# Minibinder design against a Hathewaya PRC-barrel domain-containing protein

Target sequence: MYRIRDFYGKNIINEKGKIIGKVVDIIIDINNCNICGFSGKKNGLFSKEFYVLKKDLIYIGESIVTRRLCKKEMFTFNKIKGMEVVNLKGDVIGILEDILFCEEEFKILGLMLCENFFKNYVVGKRIVLLKDIILGESEVLFINKQPYYFYSKLNFSKDKGECDEKN

Starting binder: GRNINYEVFVDAPADAEDDIDAILAFSVVMVAEEFSLSQAASDSLFDDLRAAWDGNSPVATREGNTLRIPRETDDGDNVEIVIHIRFLD

Every structure here is predicted, and every binding outcome is computed from those structures rather than measured.

## 1. Positions 11 and 34

The starting binder, our first template, receives glutamate in place of Asp11 and aspartate in place of Glu34. Asp11, in the first strand, pairs through its backbone with target Tyr149; Glu34, in the first helix, grazes target Leu154.

The changes are expected to leave binding about as is. Glu11 keeps the pairing and adds packing on target Tyr149, while Asp34 brushes target Ser152. Both retain their charge, which may explain the indifference. The template stays.

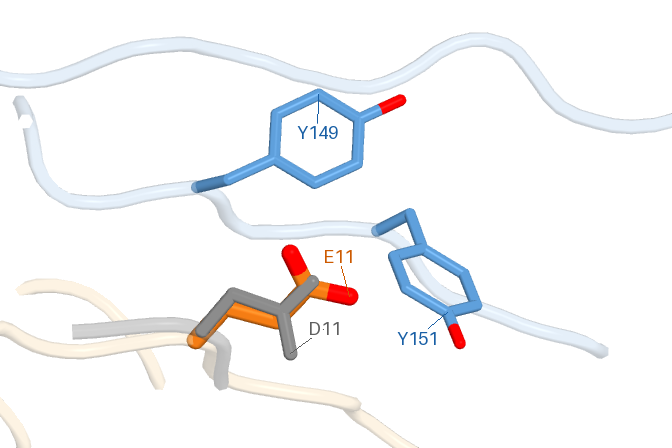
Glutamate (orange) in place of Asp11 (gray), with target Tyr149 and Tyr151 (blue). These views use one predicted model apiece and draw its polar contacts as dashes; a bond that most other predictions lack is treated as absent in the text.

## 2. Positions 4 and 6

This mutant has leucine in place of Ile4 and glycine in place of Tyr6. Both strand residues rest on target Leu154; Ile4 also meets target Phe156, and Tyr6 packs against and hydrogen-bonds to target Ser152.

Put simply, the mutant is predicted to stick less tightly. Leu4 finds no lasting contact, Gly6 only skims target Leu154, and binder Asn3 loses its pairing with target Ser157. Losing the ring and adding flexibility probably loosens this end of the strand. Neither change is kept.

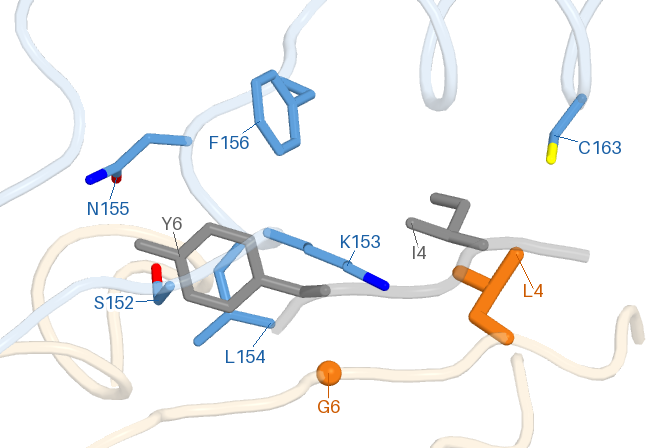
Leucine in place of Ile4 and glycine in place of Tyr6, beside target Ser152, Leu154 and Phe156.

## 3. Positions 9, 11, 25 and 30

The binder takes tryptophan in place of Phe9, glutamate in place of Asp11, isoleucine in place of Ala25 and serine in place of Met30. Phe9 lies on target Tyr151 and Lys153, and Asp11 pairs with target Tyr149. In the helix, Ala25 grazes target Leu109 and Met30 covers target Phe150 and Tyr151.

So changed, the binder is modelled to bind about as before. Trp9 adds target Ser152, Glu11 forms a salt bridge with target Lys119, and Ile25 packs on target Met1 and Leu109, but Ser30 loses target Tyr151. Gains and losses may cancel, and the template stands.

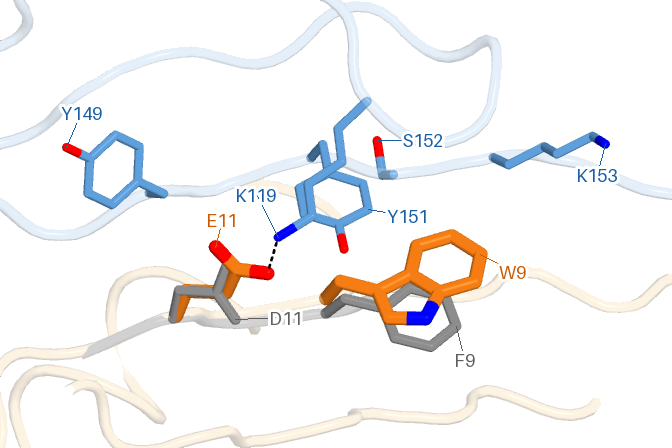
Tryptophan in place of Phe9 and glutamate in place of Asp11, with target Lys119, Tyr149 and Tyr151.

## 4. Positions 19 and 34

Here the binder has threonine in place of Asp19 and valine in place of the peripheral Glu34. Asp19, in a loop, touches target Leu129, salt-bridges to target Lys131 and hydrogen-bonds to target Tyr148.

In predicted binding, this mutant is roughly on par with the template, which remains. Thr19 merely brushes target Tyr148, and Val34 has no steady partner. The lost salt bridge apparently matters little, perhaps because water competes for it.

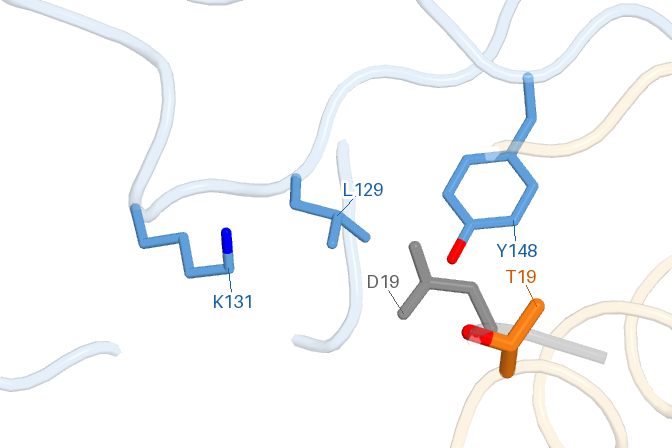
Threonine in place of Asp19, near target Leu129, Lys131 and Tyr148.

## 5. Positions 19 and 29

The changes are glutamate in place of Asp19, the partner of target Lys131, and aspartate in place of Val29, a helix residue without steady target contact.

The pair is expected to improve binding, and this mutant becomes the template. Glu19 keeps its salt bridge but drops the hydrogen bond to target Tyr148. Asp29 salt-bridges to target Arg3 and packs on target Leu100, while binder Val28 and Gln39 reach target Met1. Engaging this second patch plausibly helps, although binder Asp43 now sits near the like-charged target Glu103.

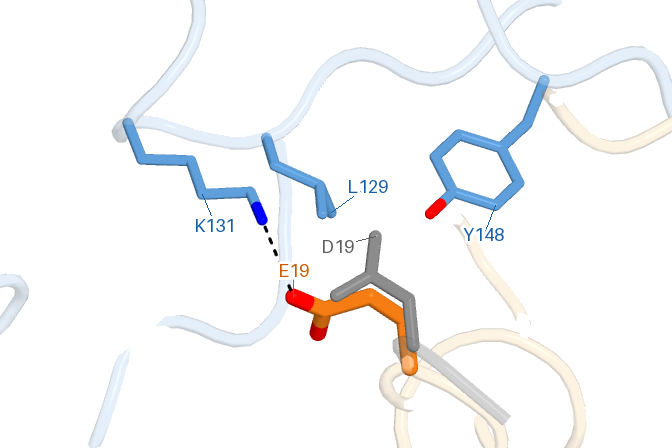
Glutamate in place of Asp19, with target Leu129, Lys131 and Tyr148.

## 6. Positions 3, 9, 42 and 88

The binder gets histidine in place of Asn3, tyrosine in place of Phe9, aspartate in place of Ser42 and glycine in place of Leu88. Asn3 pairs with target Ser157, Phe9 lies on target Tyr151 and Lys153, Ser42 has no steady contact, and Leu88 touches target Gln146.

In short, the mutant is predicted to hold on much as before. His3 adds a hydrogen bond to target Asp159, Tyr9 preserves the ring contacts, and Asp42 and Gly88 are uninvolved. The strand pairing survives, probably explaining the tie. Nothing is carried forward.

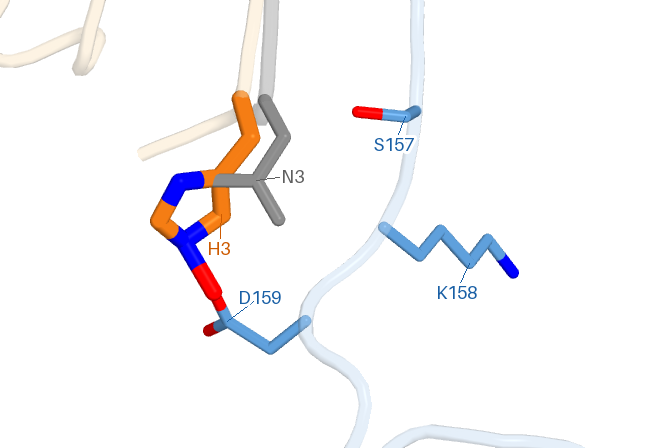
Histidine in place of Asn3, beside target Ser157 and Asp159.

## 7. Positions 2, 26 and 43

This binder carries tyrosine in place of Arg2, glycine in place of Phe26 and serine in place of Asp43. Arg2 touches target Phe156, and Asp43 neighbours target Glu103. Phe26 fills a hydrophobic patch including target Leu100, Leu109, Met112, Ile127 and Phe150.

With these changes, the binder is modelled to bind more readily, and it becomes the template. Tyr2 stays on target Phe156, and Ser43 trades charge repulsion for a hydrogen bond to the target Met1 backbone. Gly26 hardly touches the patch, yet binder Ala25 gains target Leu100, and Asp29 and Met30 gain target Lys125. Removing the ring may let the helix settle closer, though no change is tested alone.

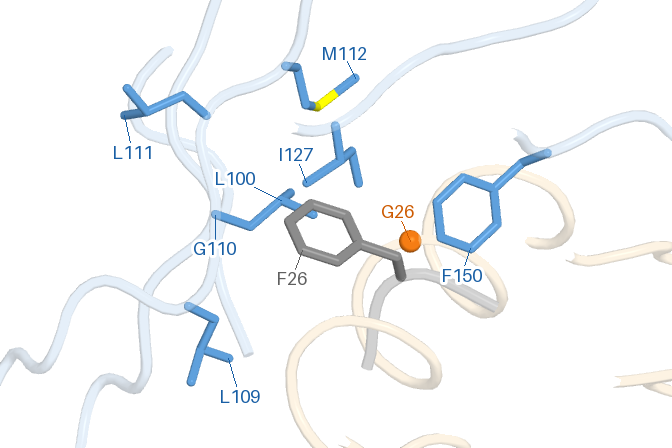
Glycine in place of Phe26, facing target Leu100, Leu109, Ile127 and Phe150.

## 8. Positions 3, 15 and 88

Three binder loop positions change: valine in place of Asn3, isoleucine in place of Asp15 and phenylalanine in place of Leu88. Asn3 pairs with target Ser157, Asp15 has no regular partner, and Leu88 meets target Gln146.

For binding, the mutant is predicted to be far inferior to the template and is dropped. Val3 still pairs, Ile15 stays free, and Phe88 meets target Lys119. Binder Ile4 loses target Leu154, and Tyr6 loses target Ser152. The strand seems to sit differently, but the contacts do not reveal which change is responsible.

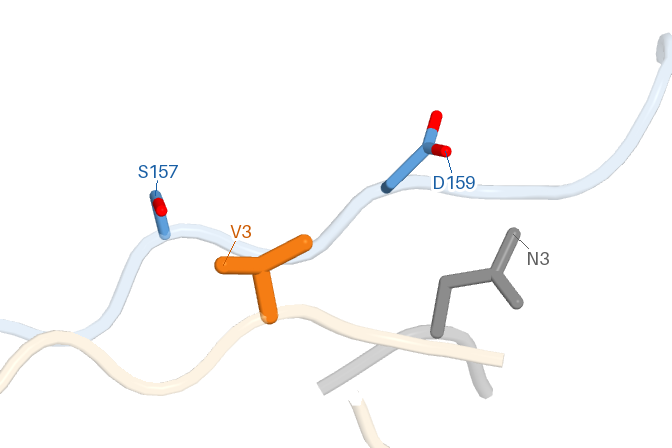
Valine in place of Asn3 near target Ser157 and Asp159, with the old binder laid onto the new pose.

## 9. Positions 10 and 46

The binder has serine in place of Val10 and aspartate in place of Phe46. Val10 packs from the strand onto target Phe150; Phe46, in the second helix, covers target Met1 and Leu109.

These changes are expected to weaken binding greatly, so the template stays. No reliable bound arrangement emerges. Both put polar groups where hydrophobic surfaces meet, which could disrupt the interface or the binder's fold.

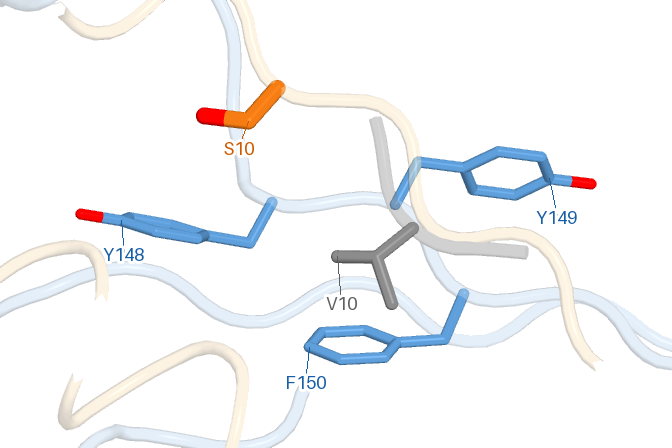
Serine in place of Val10 near target Phe150, with the mutant laid onto the template's pose.

## 10. Positions 3, 5 and 78

This mutant has arginine in place of Asn3, arginine in place of Asn5 and leucine in place of Asn78. The first two pair with target Ser157 and Asn155, respectively; Asn78 makes no lasting target contact.

Simply put, predicted binding is about as tight as before, and the template holds. Both arginines keep the pairing, and Leu78 remains uninvolved. Backbone hydrogen bonds can accommodate many side chains, which likely explains the tolerance.

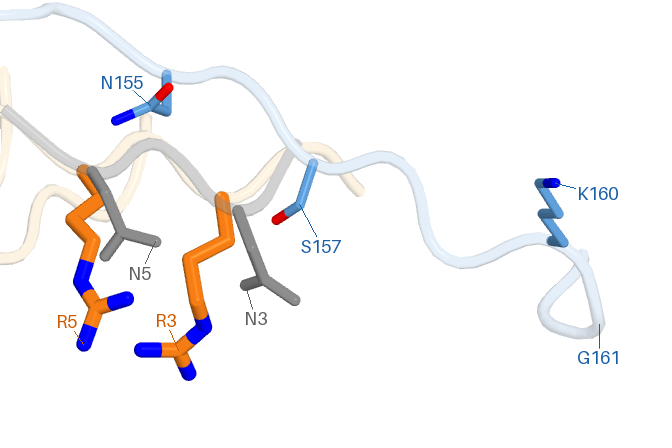
Arginine in place of both Asn3 and Asn5, alongside target Asn155 and Ser157.

## 11. Positions 9 and 34

The binder takes leucine in place of Phe9, which pairs with and packs on target Tyr151, and leucine in place of Glu34, which grazes target Leu154.

Thus altered, it is modelled to bind far less readily and is set aside. Leu9 retains both interactions, while Leu34 brushes several target residues, including Leu100, Leu109 and Ile127. The contacts do not explain so large a drop. Position 9 may need a ring, given the tolerance of tryptophan and tyrosine, but Leu34 could also be responsible.

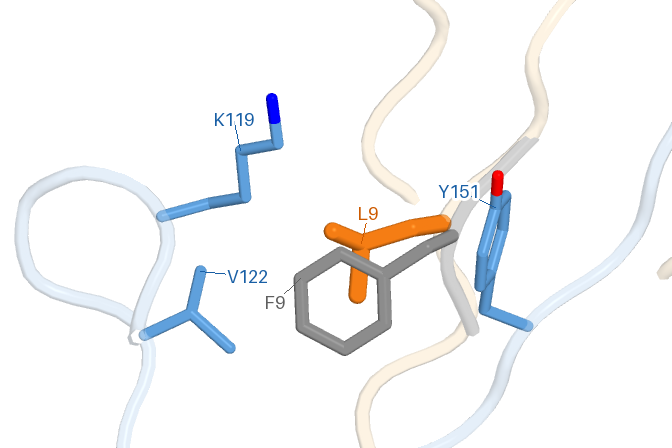
Leucine in place of Phe9 beside target Tyr151, with the old binder laid onto the new pose.

## 12. Positions 5, 7, 16 and 29

The binder receives arginine in place of Asn5, leucine in place of Glu7, serine in place of Ala16 and tyrosine in place of Asp29. Asn5 and Glu7 pair with target Asn155 and Lys153, and Ala16 touches target Tyr148. Asp29 salt-bridges to target Arg3 and Lys125 and meets target Met112.

In predicted binding, this mutant is superior to the template and replaces it. Arg5 and Ser16 preserve their predecessors' contacts, and Leu7 adds packing on target Asn155. Tyr29 lies against target Arg3, Leu100, Met112 and Lys125 and hydrogen-bonds to target Glu97. A ring with a polar tip suits this mixed surface, and the added packing may outweigh the lost salt bridges.

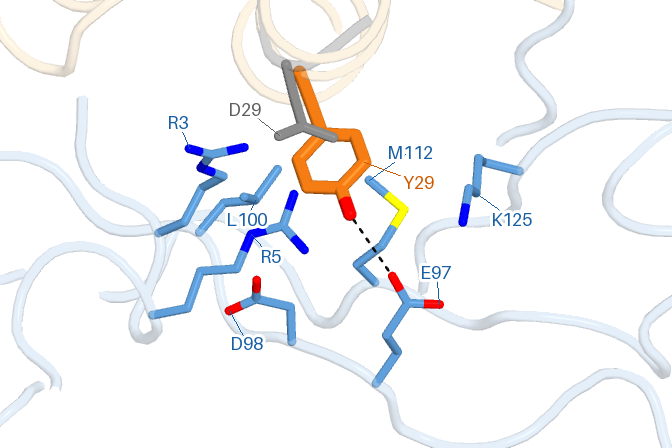
Tyrosine in place of Asp29, among target Arg3, Glu97, Leu100, Met112 and Lys125.

## 13. Positions 3 and 19

The changes are aspartate in place of Asn3, which pairs with target Ser157, and glutamine in place of Glu19, which touches target Leu129 and Tyr148 and salt-bridges to target Lys131.

They are expected to leave binding essentially unchanged, and neither is adopted. Asp3 keeps the pairing; Gln19 keeps the packing without the salt bridge. Again, charge at binder position 19 looks dispensable.

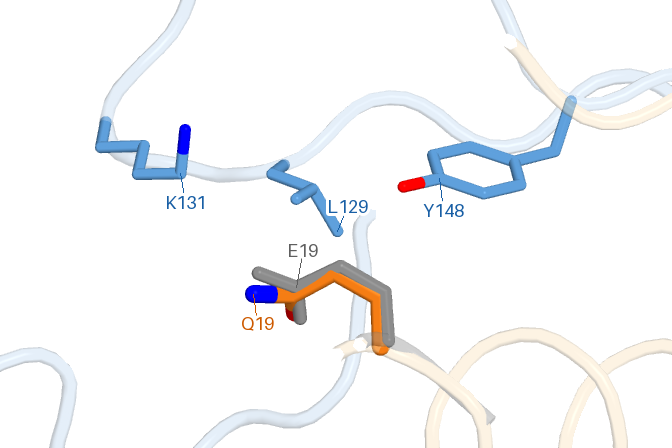
Glutamine in place of Glu19, with target Leu129, Lys131 and Tyr148.

## 14. Positions 12, 26 and 27

The binder gets phenylalanine in place of Ala12, phenylalanine in place of Gly26 and tryptophan in place of Ser27. Ala12 rests on target Tyr148. Gly26 and Ser27 skim target Phe150, with Gly26 also near target Leu100 and Ile127.

Put plainly, this mutant is predicted to stick far less tightly and is discarded. Its placement on the target is too uncertain to assign contacts. Crowding by three added rings is plausible, although Phe26 fits in the starting binder.

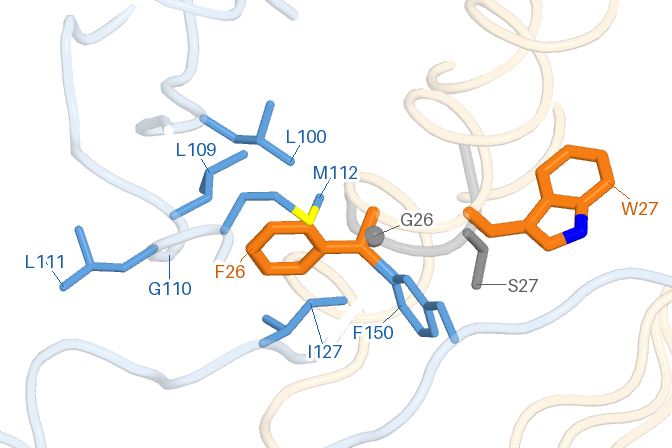
Phenylalanine in place of Gly26 and tryptophan in place of Ser27, with target Leu100, Ile127 and Phe150.

## 15. Positions 12 and 46

This mutant has leucine in place of Ala12, which rests on target Tyr148, and isoleucine in place of Phe46, which covers target Met1 and Leu109.

So modified, the binder is modelled to bind less readily, and the template stays. Leu12 still meets target Tyr148, but Ile46 loses steady contact and binder Ala25 leaves target Leu100. Isoleucine probably lacks the ring's reach, though extra bulk at position 12 may contribute.

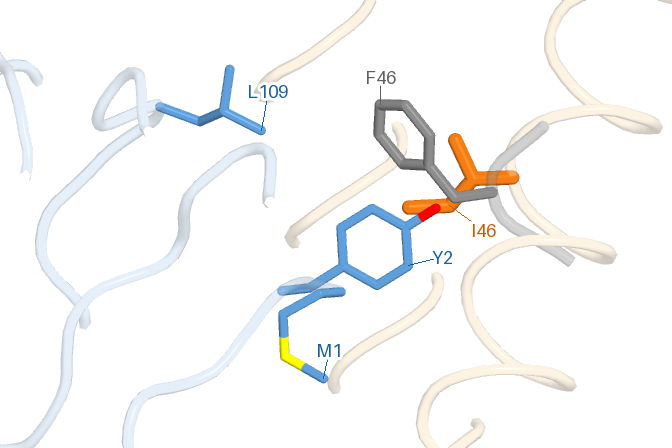
Isoleucine in place of Phe46, near target Met1 and Leu109.

## What the predictions favor

The best design is mutant 12, which also inherits changes from mutants 5 and 7. Its modelled interface is confident, and its predicted binding far exceeds that of the starting binder.

Final binder: GYNIRYLVFVDAPADSEDEIDAILAGSVYMVAEEFSLSQAASSSLFDDLRAAWDGNSPVATREGNTLRIPRETDDGDNVEIVIHIRFLD

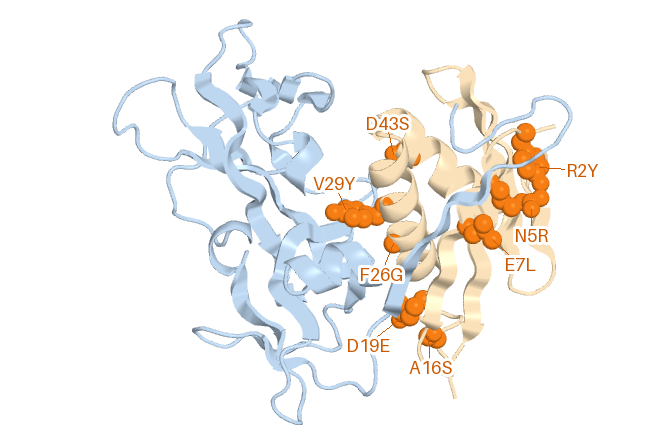
The final complex, with the target pale blue, the binder pale orange and side chains that differ from the start as orange spheres.

The predictions favor a binder strand paired along target Tyr149 to Ser157. Binder Ile4, Tyr6 and Val10 supply hydrophobic packing, and position 9 fares best with an aromatic ring. Positions 5 and 11 work mainly through the backbone and tolerate the substitutions tried, as does position 3 except possibly for valine.

On the binder helices, the models favor a small residue at 26, tyrosine at 29 among the target's mixed charged and hydrophobic side chains, neutral serine at 43, and phenylalanine at 46 against target Met1 and Leu109. The salt bridge from position 19 appears optional.

They argue against glycine at binder position 6, polar residues at 10 and 46, added bulk at 12, 26 and 27, and leucines at 9 and 34. Every mutant combines changes, so these single-position preferences remain inferences.